# Shaping a minibinder for a Ruminococcus DUF3854 protein

The starting design is a 68-residue minibinder whose fold includes two helices and two strands. In the model, it finds no dependable way to sit on its target, a DUF3854 domain-containing protein from Ruminococcus. The target sequence shown may be just one domain of that protein.

Target: MPNNLPFSIIDIAMLCGVDVPNSRGKNYVLVDCPLCGRKKSMSLKLDEDVFSCHCAGGNGGMLDLYKKLNNCYDKSNGDVIREIKAKLNINDDYAKNQKISKPIPQVKKLSKNEVLPHMQKADKAYRCLLNLLGLSAKHKKDLLERGISNANIEKYMFRSVPVLGYEYFAKNVAEQCDIQGVAGFMQDSRSQSLSFIPKLTGIIIPVQNIFGLIEGLQIRLDKPIRKTRYIWLSSDSLVGGGKATTPAYFVESSKETDTCIITEGAFKAIIPNQYKDLTVLGLAGVGNQGCLDYVLPELKRKGYTKIIEAFDADFRTNPDVLHHRERLEKTCREADFNFTRYVWNLEDGKGFDDFIINRIKRKNASRV

Starting binder: SVKDLIERVKQQIIGAAPQEQGPLEESLRFLERINRIPGIENYEVVEADYTVRPDESVDNYLRLRRIQ

Backbone model:
Amino acid sequence: MPNNLPFSIIDIAMLCGVDVPNSRGKNYVLVDCPLCGRKKSMSLKLDEDVFSCHCAGGNGGMLDLYKKLNNCYDKSNGDVIREIKAKLNINDDYAKNQKISKPIPQVKKLSKNEVLPHMQKADKAYRCLLNLLGLSAKHKKDLLERGISNANIEKYMFRSVPVLGYEYFAKNVAEQCDIQGVAGFMQDSRSQSLSFIPKLTGIIIPVQNIFGLIEGLQIRLDKPIRKTRYIWLSSDSLVGGGKATTPAYFVESSKETDTCIITEGAFKAIIPNQYKDLTVLGLAGVGNQGCLDYVLPELKRKGYTKIIEAFDADFRTNPDVLHHRERLEKTCREADFNFTRYVWNLEDGKGFDDFIINRIKRKNASRV
Amino acid sequence: SVKDLIERVKQQIIGAAPQEQGPLEESLRFLERINRIPGIENYEVVEADYTVRPDESVDNYLRLRRIQ
């Protein structure tokens, strides 16, 4: 489960002096436990922002880890959060700069009957916003070099994070759409804004879910922040704002098929669909499986009966992701899907997208 | 820097819808005036934005901090 704090369990671990291995594209990492000293005995789960170890320190969240390592059990969570933000030099607090005059509403967990209407509300607001935004030549060039066609750049509405216009764009959207509680927006009784900040530059990736609705805006940062390349636009701490979710990217074949491929990442979904007309579900991360509660029933309604897992080629021997792969299989089999795994040589590409592109290149090079 | 911000705003204008270009161009002119201030290169941009008033005038906001 993602959270909306402006830091991660990795940030906490690193702040507290823990040596954290490369976490890019992973849902958890193993570290030497700072509580008991055992090598590789503490799991840091990136998607849930929790730690777990067998020692007496046990498990907990980000604030629990910070409190245990800094011996500050008597501090309130609010004080701990402020202290962590200060030590991390986080300058993304729109609340301080946007004049927050009342408590930020706690985001309620939506009932089943409220989930789809909220997605529809968010979709309308996001499409309205995206129509006001542009795509810079630099970002368009980057997308083309990654293998995304001009047609799909337009179809999937890639945009650049805006430099100016945060209040103007939000006001324009609010005149046409309900923005209350939509992640990335802020509004109080008199004003509206977007939750972007000047140092967060990058490509906006609108994430269409299995219902064809833009459920969230992912940002691929131009410059990684603390080894994080991808973030979700969120406004949970802002007045009238909303908690970011981590939806899966869904691209559907134009042909009738019974098979859905599950991989990790938006580009790893788009590219196999673009080149091979495959139906692909790109999870936000291998551990971000909460969306399957609504994705799997909808796949069944659409007539899908088979799932092929196509995570990166080096994931087959990676113990850090084994739990998540086993959980995915169990979940899919319990939903009565045929479940298999696609296997290819790492030399042919790490990711499924690379594998598809490289196979096409080899076929073209060998033609007579 | 204000100079870097100006270049980024120019790129945003190129991609913007025609009716959105006017306010962005006015904000660009404001930033260009700021950029002519002697010593401005010693400051970093903390916040920048604009809004459009009911009379359609552009209201610019810029917060700067001295680079240490």

All structures and binding effects here, however believable, come from computation and not from measurement. Each trial mutates the baseline, meaning the best design so far, and is compared with it. Mutations are always in the binder, and target residues are identified as such.

## The first strand and first helix

Trial 1. T51 lies in the binder's first strand and, with no settled pose to go by, has no known partner. What does T51→K do?

Prediction: The effect is positive, and this variant becomes the baseline. The binder now takes a defined position, with K51 resting against the target's E167 and forming a salt bridge to it. Lysine brings reach and a positive charge that threonine lacks, which probably helps fix the strand in place.

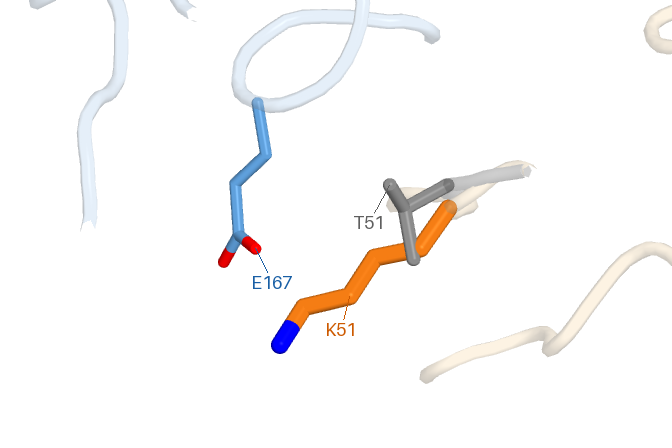
T51→K near the target's E167, with the old binder overlaid on the new pose; in the close-ups, old side chains are gray, new ones orange and target residues blue. These views use one predicted model apiece and draw its polar contacts as dashes; the text goes by what most predictions agree on, which may be fewer bonds.

Trial 2. Q12, in the first helix, touches the target's P162 and hydrogen bonds to the backbone of its V163 and L164. K51 pairs with the target's E167. How does Q12→G + K51→Y fare?

Prediction: The pair has a negative effect, and the binder loses its defined position. Glycine has no side chain for those hydrogen bonds, and tyrosine has no charge for the salt bridge. Either loss could be responsible.

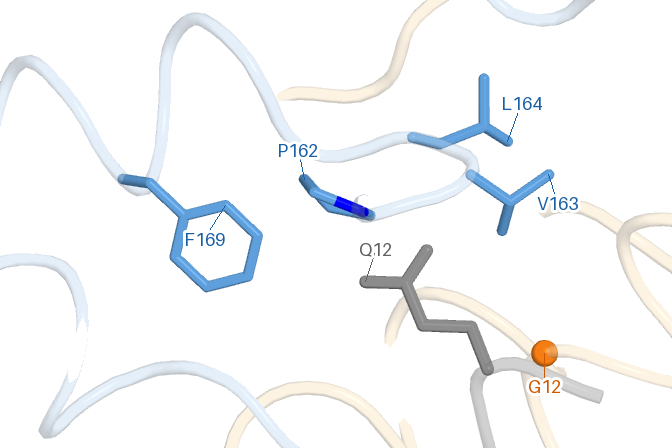
Q12→G, shown with the target's P162, V163, L164 and F169.

Trial 3. A48, in the first strand, only grazes the target's V163, L164 and Y166. What follows from A48→E?

Prediction: A strongly negative effect follows, with no reliable placement left. Light contact need not mean spare room. Glutamate is larger than alanine and charged, so it may crowd a close approach to a largely nonpolar surface.

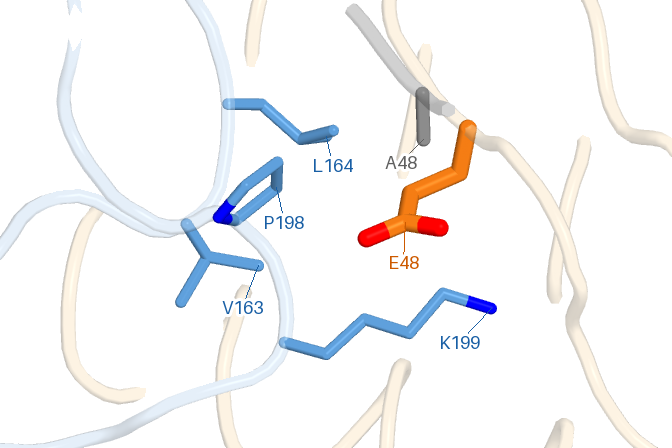
A48→E, shown with the target's V163, L164, P198 and K199.

## The helices and their neighbours

Trial 4. Q11, in the first helix, brushes the target's S136, while A17, in the following loop, has no lasting partner. What happens with Q11→E + A17→R?

Prediction: Together they have a positive effect, and both enter the baseline. E11 makes no consistent contact, but R17 lies against the target's L132, plausibly using the long nonpolar stem of arginine. The binder also shifts, bringing its L24 onto the target's L164 and its V45 onto the target's P198. The gain may come from this repositioning, and neither mutation can be credited separately.

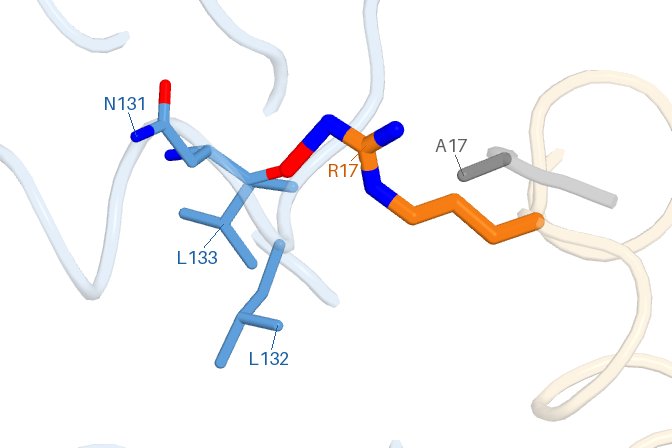
A17→R, shown with the target's N131, L132 and L133.

Trial 5. Q12 now rests on the target's P162 and V163 and retains its backbone hydrogen bonds, while K51 still pairs with the target's E167. How does Q12→M + K51→L compare?

Prediction: The effect is strongly negative, and the model can no longer place the binder with confidence. These side chains offer nonpolar bulk but cannot reproduce the hydrogen bonds or the salt bridge. As in trial 2, polar interactions seem to matter, though the two positions again change together.

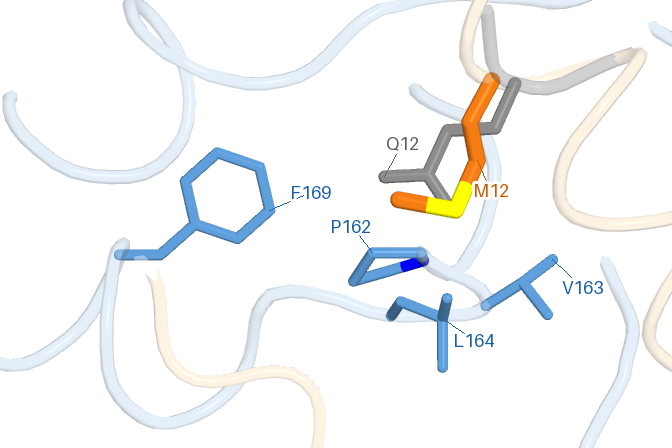
Q12→M, with the variant overlaid on the earlier pose beside the target's P162, V163, L164 and F169.

Trial 6. L24, in the second helix, sits against the target's L164. What is the result of L24→T?

Prediction: This has a large negative effect and leaves the pose uncertain. Threonine is shorter and more polar, so it probably cannot maintain the hydrophobic contact between the leucines. It is also less suited to a helix.

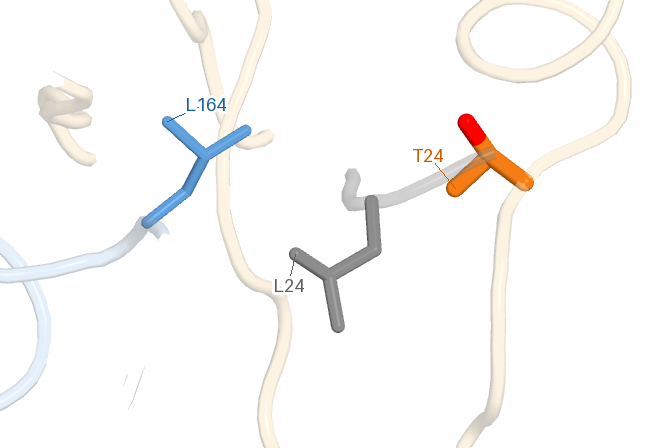
L24→T, with the variant overlaid on the earlier pose beside the target's L164.

Trial 7. In the first helix, R8 contacts the target's V163 and T201 and hydrogen bonds to the backbone of its P198, while V9 meets the target's V163 and L164. In the first strand, E47 skims the target's K99 and P198, and Y50 lies along its L164, G165 and Y168. What comes of R8→F + V9→M + E47→F + Y50→W?

Prediction: The combined effect is strongly negative, and no clear binding position survives. So many bulky, hydrophobic replacements may overfill the interface, but the trial cannot show which does the damage.

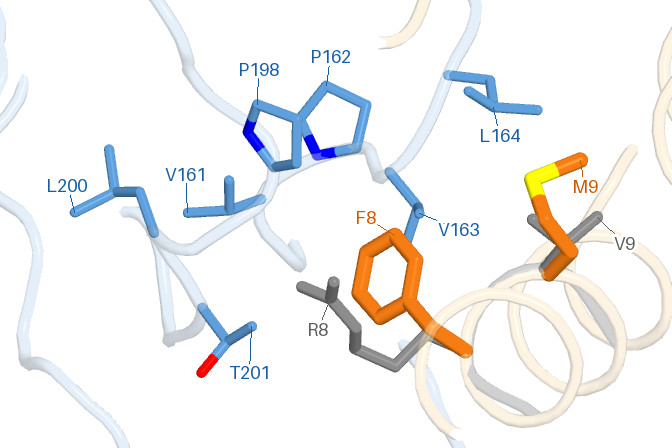
R8→F and V9→M, with the variant overlaid on the earlier pose beside the target's V161, P162, V163, L164, P198, L200 and T201.

Trial 8. R8 still reaches the target's V163 and T201 and the backbone of its P198. What does R8→A do on its own?

Prediction: Its effect is positive, so A8 joins the baseline. Alanine keeps only the contact with the target's V163, and the binder moves. Its L5 now meets V163 too, its E20 touches and hydrogen bonds to the target's Y168, and its V45 leaves the target's P198. A small, helix-friendly residue may let the binder settle more comfortably, which would outweigh the lost hydrogen bond.

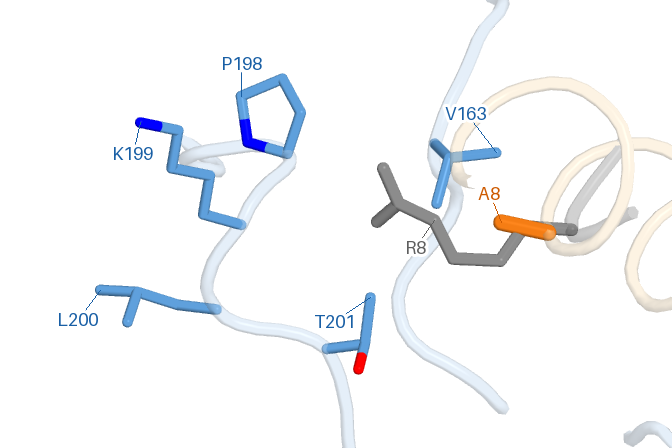
R8→A, shown with the target's V163, P198, K199, L200 and T201.

## The second helix and the strands

Trial 9. E32, in the second helix, has no regular contact with the target. What happens with E32→Q?

Prediction: The effect is essentially neutral, and the baseline stays as it is. Q32 does not engage the target either. Removing a charge while keeping a similar shape appears to matter little here.

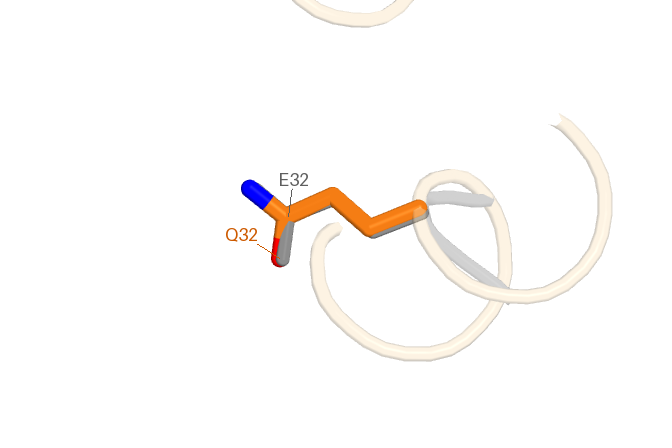
E32→Q, with the old binder overlaid on the new pose and no target residue near enough to draw.

Trial 10. A48 remains in faint contact with the target's V163, L164 and Y166. How does A48→W fare?

Prediction: Tryptophan has a strongly negative effect, and the binder has no settled position. Since both a charged and an aromatic replacement do badly, limited space is the simplest explanation. The strand probably needs a small residue here.

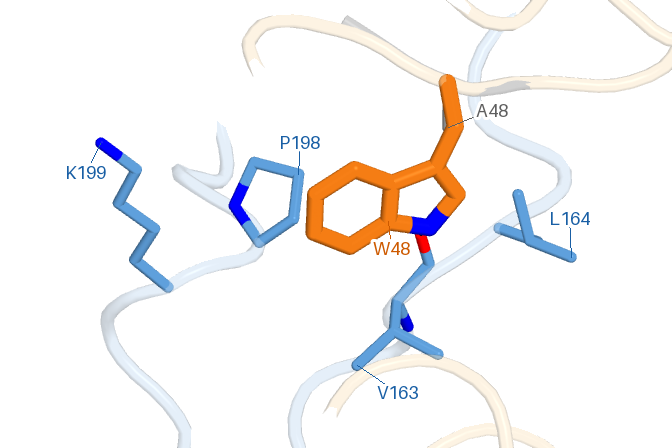
A48→W, shown with the target's V163, L164, P198 and K199.

Trial 11. E25, E26 and E32 in the second helix, and Y61 in the second strand, all lack persistent target contacts. What does E25→K + E26→H + E32→Q + Y61→V do?

Prediction: The set has a positive effect, and all four mutations are carried forward. None of the new residues makes a lasting contact, but the pose shifts. The binder's E20 gives up its hydrogen bond to the target's Y168, and the binder's D49 no longer sits close to the like charge of the target's E167. Less repulsion may help, as may a less negative binder overall, but direct contacts do not explain the gain. E32→Q was neutral alone, so the others probably contribute, in unknown shares.

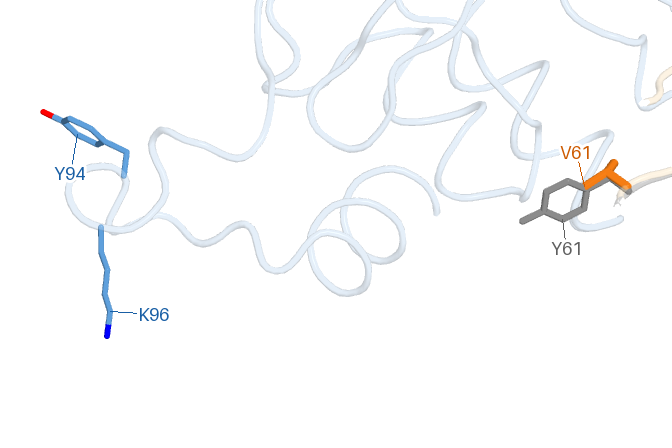
Y61→V, shown with the target's Y94 and K96.

Trial 12. L24 continues to lean on the target's L164. What follows from L24→E?

Prediction: The effect is negative and large, with no trustworthy pose remaining. Glutamate suits helices but would put a charge against a hydrophobic side chain. Taken with the threonine result, this suggests that position 24 needs a nonpolar residue of about leucine's size.

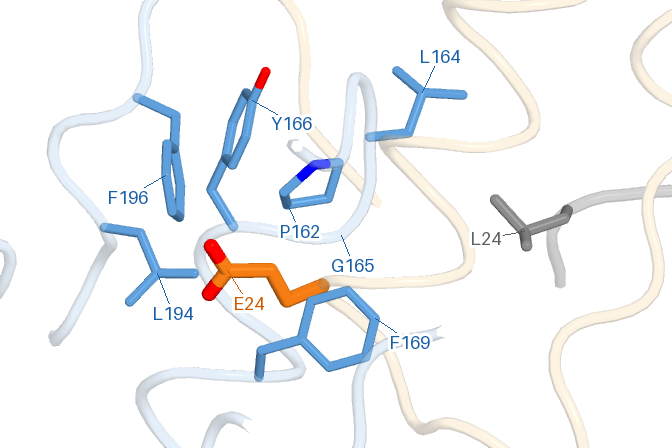
L24→E, with the variant overlaid on the earlier pose beside the target's P162, L164, G165, Y166, F169, L194 and F196.

## Along the first strand

Trial 13. Y50 stretches across the target's L164, G165 and Y168. What is the result of Y50→I?

Prediction: A strongly negative effect results, although the binder keeps a defined pose. Of those partners, I50 reaches only L164. The binder's D49 also loses its hydrogen bond to the backbone of the target's E167, and the return of the bond between the binder's E20 and the target's Y168 does not compensate. Tyrosine's shape seems to matter beyond its hydrophobicity, with its flat ring spanning a surface that isoleucine cannot.

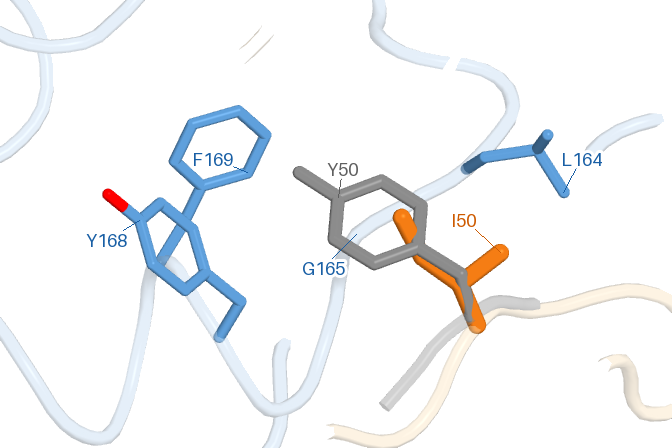
Y50→I, shown with the target's L164, G165, Y168 and F169.

Trial 14. D49 hydrogen bonds to the backbone of the target's G165, Y166 and E167, and nestles against the first two. How does D49→W compare?

Prediction: Here the effect is strongly negative. W49 merely brushes the target's L164, and the hydrogen bonds disappear. The binder's E20 also comes away from the target's F169, and its K51 from the target's E167. Aspartate's compact carboxylate is well suited to accepting bonds from backbone NH groups, so it probably anchors this region in a way tryptophan cannot.

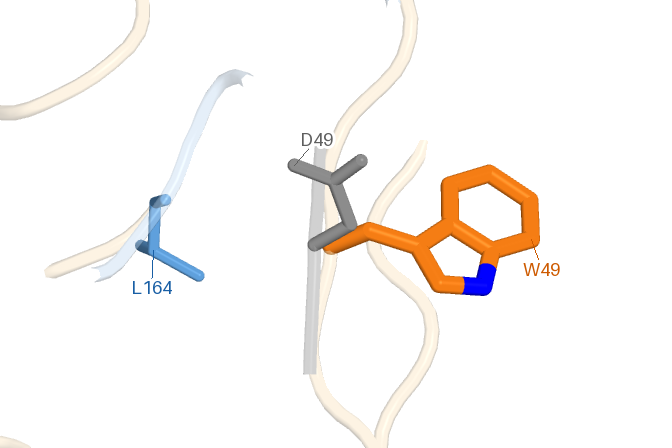
D49→W, with the old binder overlaid on the new pose beside the target's L164.

## Around the loop between the helices

Trial 15. E20, early in the second helix, rests against the target's F169. What does E20→P do?

Prediction: Proline has a large negative effect, and the binder's placement becomes unclear. Its ring constrains the backbone and lacks glutamate's reach. It may distort the start of the helix, give up the contact with the target's F169, or both.

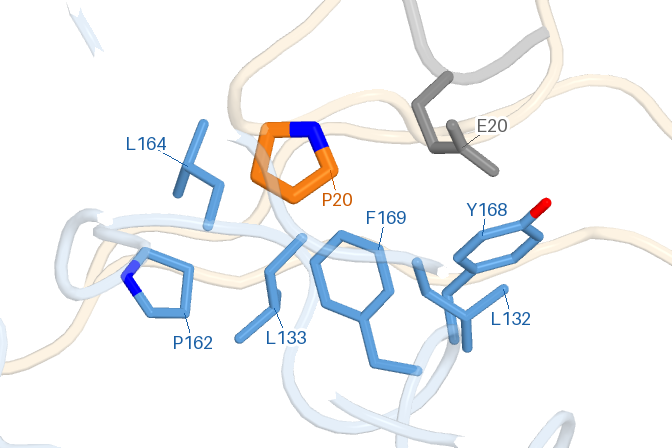
E20→P, with the variant overlaid on the earlier pose beside the target's L132, L133, P162, L164, Y168 and F169.

Trial 16. G15, at the end of the first helix, lightly touches the target's G134, L135 and S136. What happens with G15→D?

Prediction: The effect is negative, and glycine stays. D15 presses against the target's L135 and S136, and the binder shifts. The added side chain may push the helix out of a better position, so closer contact at one spot need not improve the whole.

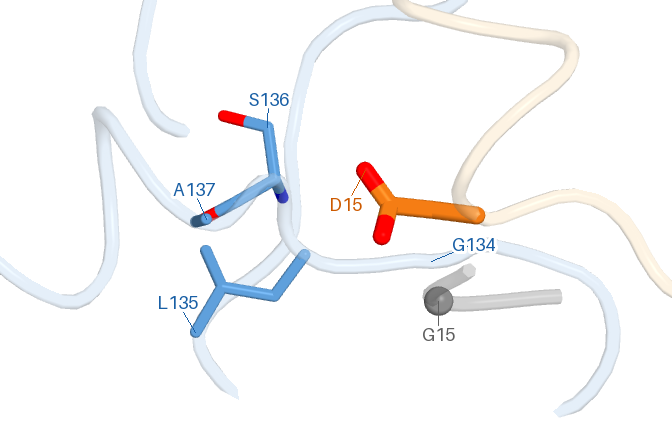
G15→D, shown with the target's G134, L135, S136 and A137.

## What the target asks of a binder

The best design overall comes from trial 11 and carries R8→A + Q11→E + A17→R + E25→K + E26→H + E32→Q + T51→K + Y61→V. Its predicted binding is far better than that of the start, and its interface is modelled with confidence.

Final binder: SVKDLIEAVKEQIIGARPQEQGPLKHSLRFLQRINRIPGIENYEVVEADYKVRPDESVDNVLRLRRIQ

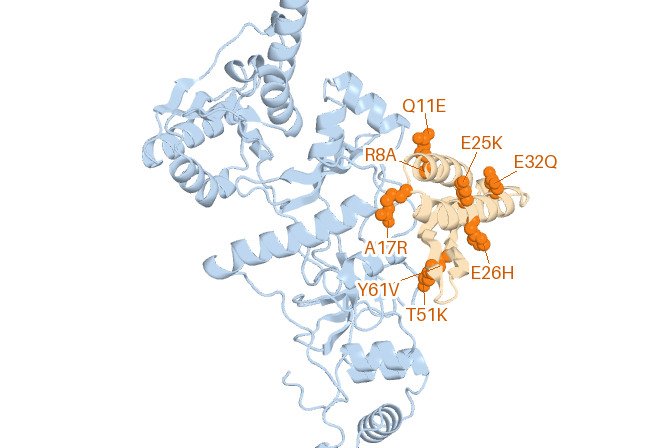
The whole final complex, with the target pale blue, the binder pale orange and side chains that differ from the start shown as orange spheres.

The predictions favor a binder built around the target's loop from P162 to G165 and the helix that follows, from Y166 to F169. They favor nonpolar side chains around the target's V163 and L164, supplied by the binder's L5, A8, V9 and L24, with Y50 spreading its ring toward the target's Y168. At the edges, the binder's R17 meets the target's L132, and its E20 meets the target's F169.

They also favor precisely placed polar groups. The binder's D49 and Q12 hydrogen bond to the target's backbone, and its K51 supplies a positive charge for the target's E167. The case for Q12 is less direct, since it changes only alongside K51.

Small residues are preferred at binder positions 8, 15 and 48. The predictions argue against added bulk at 48, polar replacements at 24, proline at 20, isoleucine at 50, and trading the polar anchors for hydrophobic side chains.